The surface of UbiT that this binder covered was a greasy strip along the target's helices, bordered by charged side chains. UbiT is an accessory factor for making ubiquinone, here from Alteromonadaceae, and the binder was a 93-residue minibinder.

Target, UbiT: MLTRLKRSLVKEMPRVLSLPAKYCPFSLQSLVIEKALAVSFAEAIEDGDLDFLEQRHLKLTVSDLNASWYITFSQQKLQVQAKADTVDVSFSGELNDFVLMMGRQEDPDTLFFQRRLKIEGDTELGLELKNLLDNLDIDDLPNWVKAALTQSAELVAQYQPA

Starting binder: SDEILEAIFEIVEKVFKVQDKVFEFDEDDENLKSFVSFFLLIILIITLLIFAAPLKNDDKDDDDPLEQFKDYKEDVDDILDDLEEDIEEEEDD

In silico complex, binder last:
Amino acid sequence: MLTRLKRSLVKEMPRVLSLPAKYCPFSLQSLVIEKALAVSFAEAIEDGDLDFLEQRHLKLTVSDLNASWYITFSQQKLQVQAKADTVDVSFSGELNDFVLMMGRQEDPDTLFFQRRLKIEGDTELGLELKNLLDNLDIDDLPNWVKAALTQSAELVAQYQPA
Amino acid sequence: SDEILEAIFEIVEKVFKVQDKVFEFDEDDENLKSFVSFFLLIILIITLLIFAAPLKNDDKDDDDPLEQFKDYKEDVDDILDDLEEDIEEEEDD
Repeated sequence: MLTRLKRSLVKEMPRVLSLPAKYCPFSLQSLVIEKALAVSFAEAIEDGDLDFLEQRHLKLTVSDLNASWYITFSQQKLQVQAKADTVDVSFSGELNDFVLMMGRQEDPDTLFFQRRLKIEGDTELGLELKNLLDNLDIDDLPNWVKAALTQSAELVAQYQPA
Repeated sequence: SDEILEAIFEIVEKVFKVQDKVFEFDEDDENLKSFVSFFLLIILIITLLIFAAPLKNDDKDDDDPLEQFKDYKEDVDDILDDLEEDIEEEEDD
């Protein structure tokens, strides 16, 4: 009984999150994403692990939200744009698989092997991006954000339909 | 403006209706409560942001704010109606 309802709620999660992607101004989207990236990769920025993105563009796509963002690295900051003339590396997948990765319910290597998350483009940039994702650290995000990611990932892991 | 305010009240009313129904099923299921609360909170936040968009001089191509809000309300109504149907099916079992 409740299992069917929980599976339905997990299925509806991309529809709800498509609302901010569709209706929220891009300047607000970019502000939120830039701040989240700055917190999550603060250590990687200091270590020079993001230098591979200088003068390059990563296209991040959440395919079931029909949303894409262009990410570059400049002046020790990850910057998010609505458009880019070039795409050097592309990172794509569906929302719930990103949630599983970020909430540590699935290993990123497993998701890439199963082709649920995809990195395409320049082979060397793709390897650098995979290494970066292995070192992703959400511990510095606000506690309510960590709780939301963790709880959502647990529900997706238990009740995601096939 | 009065149409937008009416639509906002309808969205808020549906949001709380769904929340009340889900919380009646099982008070001990914290993951379900948290998940539903995040969904409904996102809807409320976006509704308020779209209401504020005319105050910020939105610069989009098809820039009729009333049409944009009608599209948003249709999307929200579809989501909430689907959730209500699923909840009612659980109640009947």

On the target, L5, L9, M13, V16, L19, P20 and L28 supplied the nonpolar ground. R4, K6, R15 and K22 brought positive charge, E12 a negative one, and Y23 an aromatic ring. A148, Q151, S152 and L155, from near the far end of the chain, completed the site.

The binder met this surface with two helices. Helix 2 laid down a mostly nonpolar face, with F35 against L9, M13 and L155, F39 against L9, E12, M13 and V16, and I46 on P20. Helix 3 mixed greasy residues, such as I79 and L83, with acids: D75 paired with K22, and D82 with R15. In the loop before helix 2, D29 paired with K6.

No binding measurement supports anything below; structures and outcomes alike were computed.

### Trial 1: D82->S

This candidate carried one swap in helix 3, D82->S. It is predicted to be tolerated, with binding about the same, and the working design stayed as it was. D82 had formed a salt bridge with the target's R15 while sitting close to E12, a like charge. S82 gave up the salt bridge and hydrogen-bonded to E12 instead. Relief from the repulsion may have paid for the lost ion pair. The binder's N31 also picked up contact with Q151.

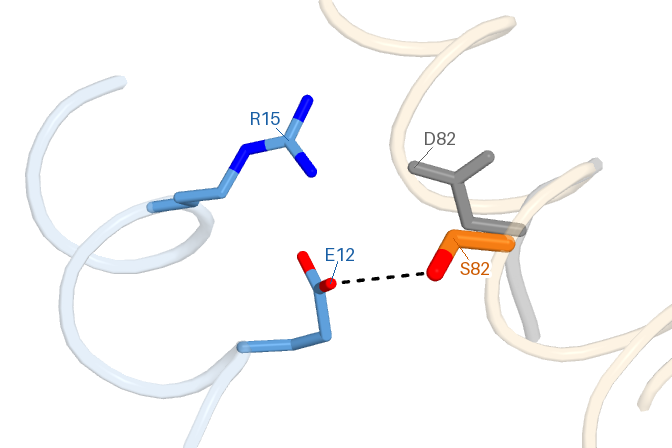
Close-up of D82->S with the target's E12 and R15; the old side chain is gray, the new one orange and the target's residues blue. Each close-up shows one of several predicted models, with close polar atoms joined by dashes; the description keeps to bonds found in a majority of the models.

### Trial 2: I79->L, L83->R, D93->E

Two swaps fell in helix 3 and one at the binder's last residue. Together they are predicted to be severely damaging, so the working design was kept. I79 had lain against R15 and V16, L83 against L9 and E12, and D93 had paired with R4. The model gave no reliable placement for the new side chains, so their contacts cannot be read. L83->R probably mattered, since it put a charge where a greasy side chain had met L9, but the three swaps were never separated.

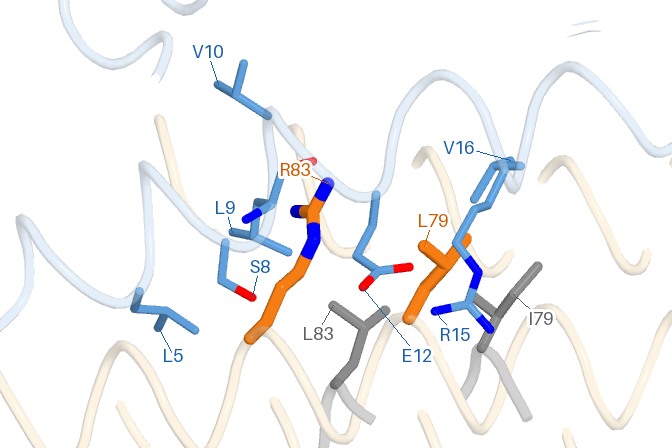
Close-up of I79->L and L83->R, laid onto the earlier design's pose, with the target's L9, E12, R15 and V16 among the residues drawn.

### Trial 3: F35->Y, I50->F, L83->Q, E89->M

Here helix 2 changed at F35 and I50, and helix 3 at L83 and E89. The set is predicted to weaken binding greatly and was not carried forward. In the working design F35 filled the space by L9, M13 and L155, I50 touched Y23, L83 met L9 and E12, and E89 only grazed R4. The candidate's own interface could not be modelled with confidence. Polar Q83 may have suited L9 poorly, though any of the four could be to blame.

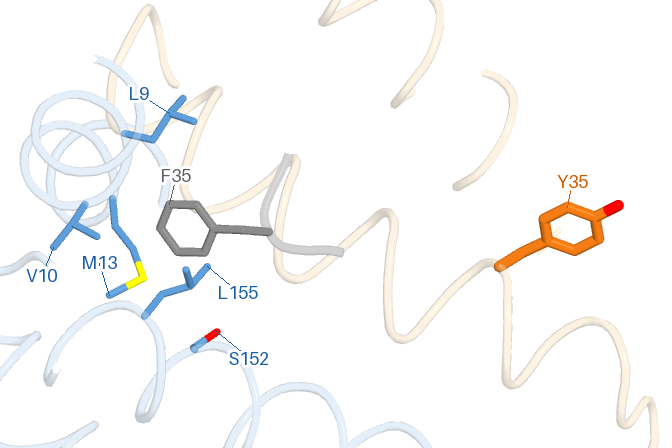
Close-up of F35->Y, laid onto the earlier design's pose, with the target's L9, V10, M13, S152 and L155.

### Trial 4: F25->Y, F35->M, I42->Y, I79->T

The swaps touched the loop at F25, helix 2 at F35 and I42, and helix 3 at I79. Binding is predicted to be far weaker, and the working design stood. The four original residues all made nonpolar contacts: F25 with L2, F35 with L9, M13 and L155, I42 with V16, and I79 with R15 and V16. What replaced those contacts is unclear, because the predicted pose was unreliable. T79 is smaller and more polar than isoleucine, a likely handicap beside V16, but the blame cannot be divided.

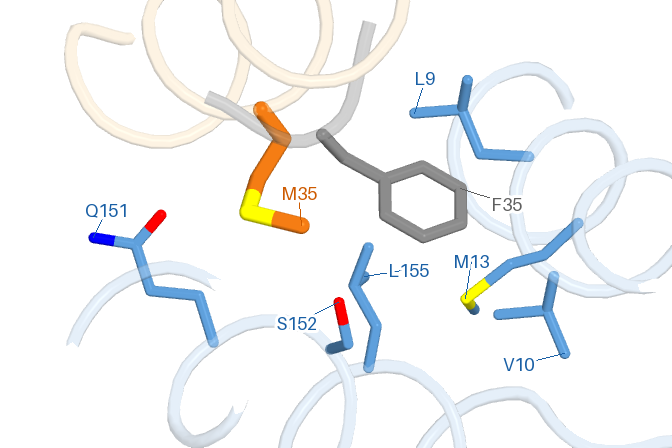
Close-up of F35->M with the target's L9, V10, M13, Q151, S152 and L155.

### Trial 5: Q68->I, I79->E, D82->Q

All three swaps sat in helix 3. The candidate is predicted to be damaging, plainly though not drastically, and was set aside. Q68 had rested on Y23, I79 on R15 and V16, and D82 had held its salt bridge with R15. No trustworthy contacts emerged for the replacements. An acid at 79 probably sat badly against V16, even with R15 nearby. D82->S had been tolerated alone, so losing the acid at 82 need not be the cause.

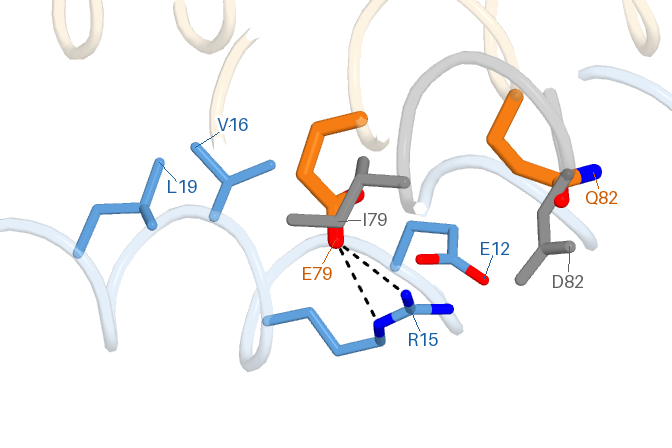
Close-up of I79->E and D82->Q with the target's E12, R15, V16 and L19.

### Trial 6: F69->M

One swap was made, F69->M in helix 3. It is predicted to be strongly advantageous, and M69 entered the working design. Neither F69 nor M69 held a steady contact with the target, so the gain did not come from a new touch at this position. Elsewhere, V76 reached L19 and I79 reached E12, while E90 lost its hydrogen bond to the backbone of L5. These modest shifts do not explain so large a predicted gain.

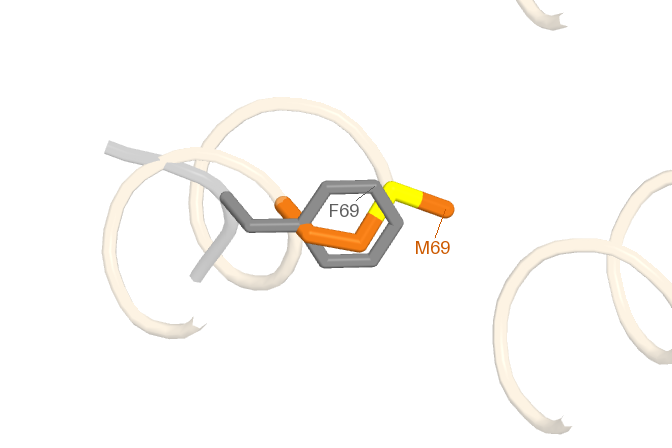
Close-up of F69->M, with no target residue close enough to be drawn.

### Trial 7: D29->A, D71->N, Y72->K

One swap was in the loop and two were in helix 3. The trio is predicted to be severely damaging; the working design did not change. D29 had paired with K6. D71 and Y72 had each made a backbone hydrogen bond to Y23, and the ring of Y72 had also covered L19 and Y23. The new contacts could not be read with any confidence. Trading that aromatic ring for a charged lysine is a plausible cause, but no single swap was isolated.

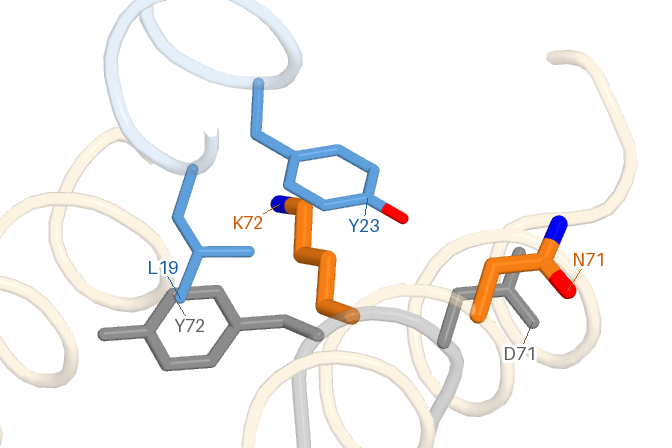
Close-up of Y72->K and D71->N with the target's L19 and Y23.

### Trial 8: L32->V, I42->M, D86->N

Two swaps in helix 2 and one in helix 3 made up this candidate. They are predicted to be tolerated, leaving binding about level, and were not carried forward. V32 kept the contacts of L32 with L2 and K6 and added L5. M42, like I42, only brushed V16. N86 kept the hydrogen bond and contact that D86 had with S8, so a negative charge seems unnecessary there. L83 gained S8 and E12, while E89 lost a backbone hydrogen bond to R4.

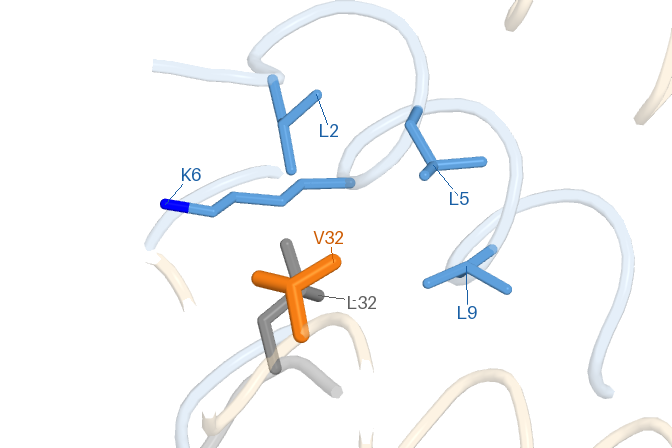
Close-up of L32->V with the target's L2, L5, K6 and L9.

### Trial 9: L32->I, I46->T, Q68->F, D86->E

Helix 2 changed at L32 and I46, helix 3 at Q68 and D86. The set is predicted to strengthen binding clearly, and all four swaps joined the working design. I32 kept L2 and K6 and added L5 and L9. T46 held L19 but let go of P20, which I42 now touched. F68 stayed on Y23, as Q68 had, and E86 kept its contact with S8 without the hydrogen bond. The aromatic F68 may suit Y23 better than glutamine did, though the credit belongs to the group.

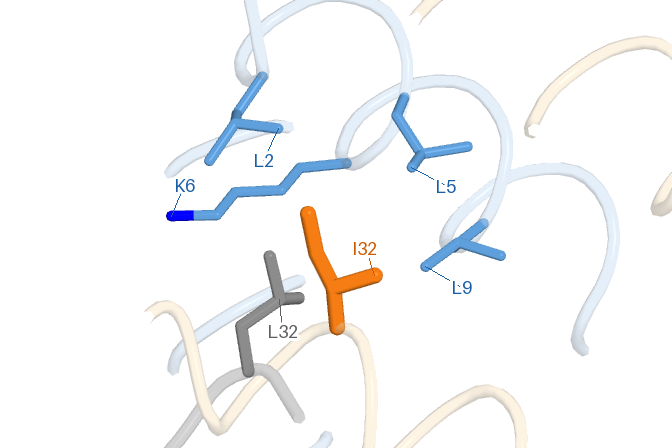
Close-up of L32->I with the target's L2, L5, K6 and L9.

### Trial 10: V36->W, D75->W, I79->Y

These swaps put large aromatic side chains at one helix 2 position and two in helix 3. They are predicted to be severely damaging together, and the working design remained. V36 had met L9, and I79 had met R15, V16 and L19. D75 had paired with K22, hydrogen-bonded to Y23 and lain against it. The candidate's pose was too uncertain to show what followed. W75 could not replace the ion pair with K22, and the added bulk may also have hurt.

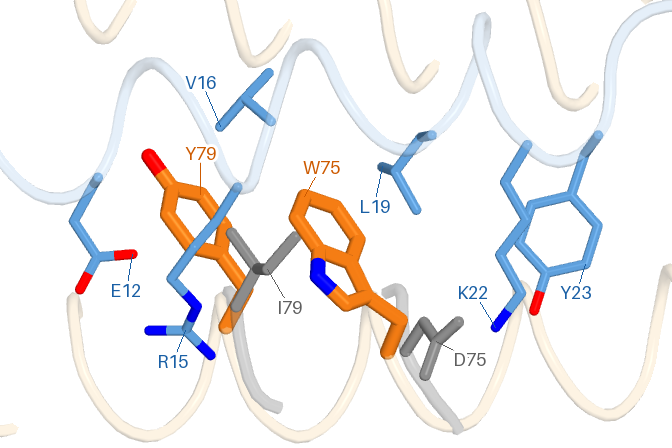
Close-up of I79->Y and D75->W, laid onto the earlier design's pose, with the target's R15, V16, L19, K22 and Y23 among the residues drawn.

### Trial 11: D78->E

A single swap, D78->E, lengthened an acid in helix 3. It is predicted to be tolerated, with no real change, and the working design kept D78. Both side chains made only marginal contact with R15. The charge was the same and the contact slight, which probably explains the small effect.

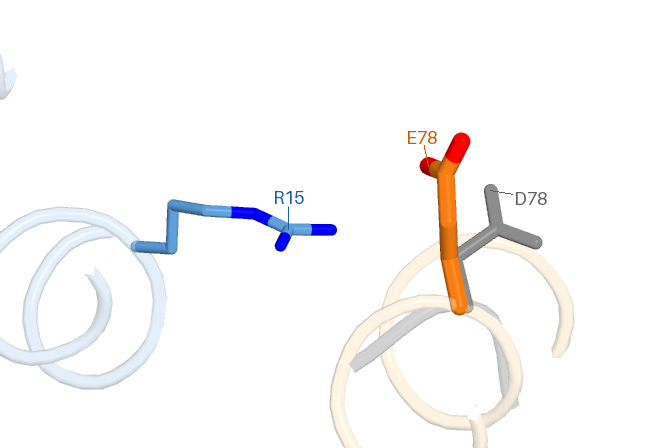
Close-up of D78->E with the target's R15.

### Trial 12: F35->Y, L49->I, E90->D

Two helix 2 residues and one in helix 3 were swapped. The candidate is predicted to hold binding about even, and the working design was retained. Y35 kept every contact of F35: L9, M13, S152 and L155. I49 stayed on L28 and added C24, and D90 preserved both the contact with L5 and the hydrogen bond to its backbone. All three swaps were close in character to the originals, a likely reason for the level result. F35->Y was therefore acceptable in this company, despite its place in the damaging set of trial 3.

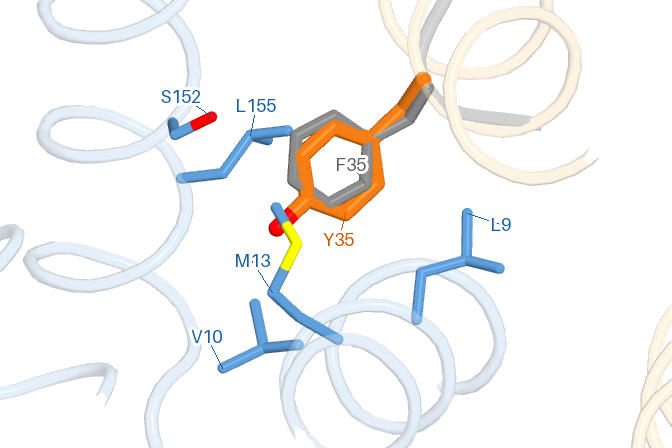
Close-up of F35->Y with the target's L9, V10, M13, S152 and L155.

### Trial 13: E90->Q

This candidate tested E90->Q in helix 3 alone. The swap is predicted to be tolerated, and E90 stayed in the working design. Q90 lost the hydrogen bond to the backbone of L5 but kept contact with L5 and added L2, while I87 also reached L5. The extra contacts may have offset the lost bond.

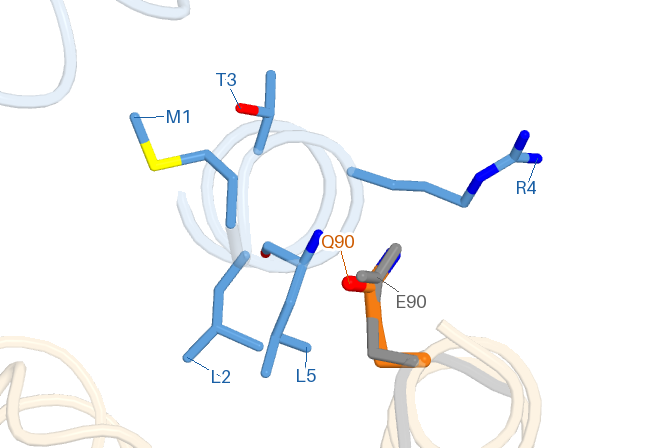
Close-up of E90->Q with the target's M1, L2, T3, R4 and L5.

### Trial 14: F25->H, V36->I, D75->E, L83->I

The loop changed at F25, helix 2 at V36, and helix 3 at D75 and L83. Binding is predicted to be plainly weaker, so none of the four was adopted. E75 kept the salt bridge with K22 and both interactions with Y23, and I36 stayed on L9. By contrast, H25 lost L5 and I83 lost E12. Those two losses are the likelier source of the damage, though new contacts appeared elsewhere, including F35 on V10.

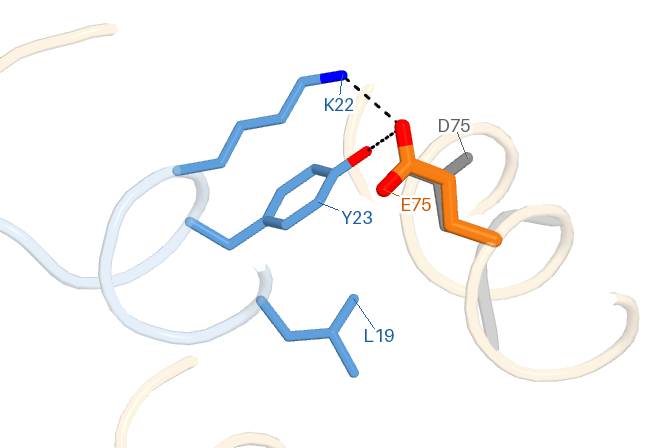
Close-up of D75->E with the target's L19, K22 and Y23.

### Trial 15: V15->I, D29->A, F39->L

One swap each fell in helix 1, the loop and helix 2. Together they are predicted to be clearly advantageous, and all three entered the working design. Residue 15 had no steady target contact before or after. A29 gave up the salt bridge with K6 and most of the contact with L2. L39 kept M13 and V16 but released L9 and E12. Meanwhile I43 gained V16 and L19, and T46 gained P20. That added nonpolar contact may account for the benefit, which cannot be assigned to any one swap.

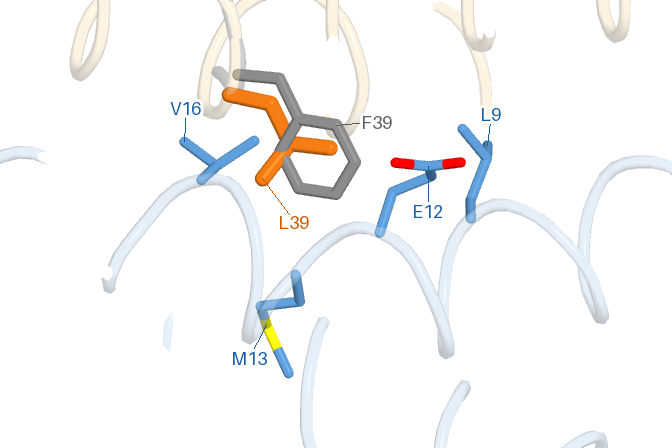
Close-up of F39->L with the target's L9, E12, M13 and V16.

### Trial 16: F25->Y, N31->F, L39->E, T46->L

One loop residue and three in helix 2 were swapped. The set is predicted to be severely damaging and was rejected. Several contacts actually grew: Y25 touched L2 as well as L5, F31 met L155, and L46 added C24 to L19 and P20. E39, however, kept V16 and lost M13. An acid on this greasy ground is the likeliest fault, although the four swaps were not separated.

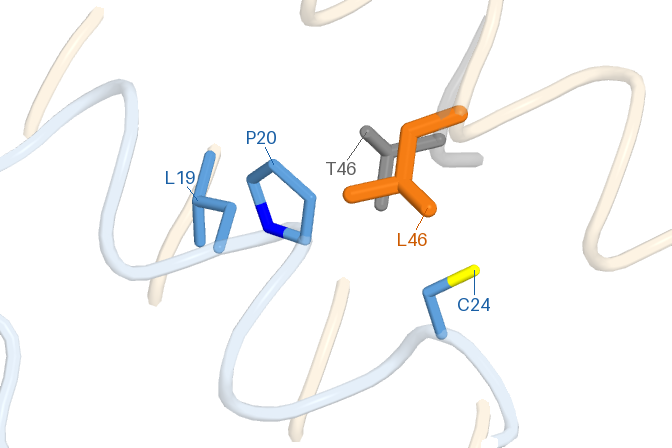
Close-up of T46->L with the target's L19, P20 and C24.

### The best design

The best design overall was the working design as trial 15 left it, predicted to bind far more strongly than the start. It carried V15->I, D29->A, L32->I, F39->L, I46->T, Q68->F, F69->M and D86->E.

Final binder: SDEILEAIFEIVEKIFKVQDKVFEFDEDAENIKSFVSFLLLIILITTLLIFAAPLKNDDKDDDDPLEFMKDYKEDVDDILDDLEEEIEEEEDD

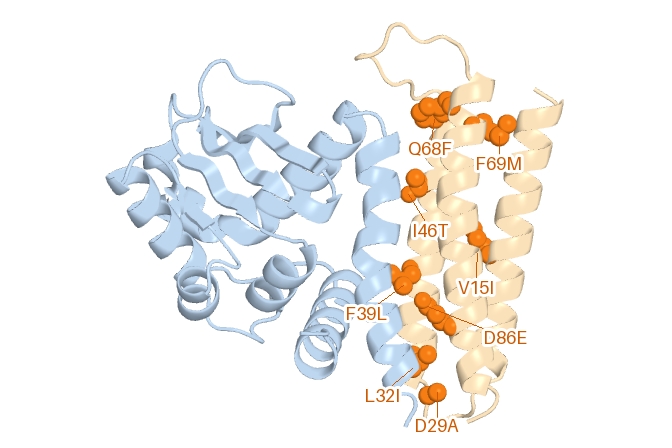
The whole final complex, with the target pale blue, the binder pale orange and the side chains that differ from the start shown as orange spheres.

### What this target wants from a binder

The predictions favor a nonpolar helix 2 face against L5, L9, M13, V16, L19 and P20. Position 32 took leucine, valine or isoleucine. Position 35 suited an aromatic ring, with tyrosine tolerated in one set, while position 39 accepted phenylalanine or leucine. The acid at 39 appeared only in a damaging set, so it is best avoided, with that doubt attached.

On helix 3, I79 and L83 look worth keeping: every set that changed either was predicted to be damaging, though neither was tested alone. Y72 covered L19 and Y23, and its one replacement, lysine, also came in a damaging set. Next to it, F68 fitted Y23 within an advantageous set.

Charge appears to matter most at position 75, where an acid can pair with K22. It looks less critical at 82 and 90, where serine and glutamine were each tolerated alone, and at 29, where alanine was part of an advantageous set. Position 86 accepted aspartate, asparagine or glutamate near S8.

Finally, the clearest single gain, F69->M, came from a residue with no steady target contact. The predictions therefore favor testing such positions too, even when the contacts cannot say why a swap helps.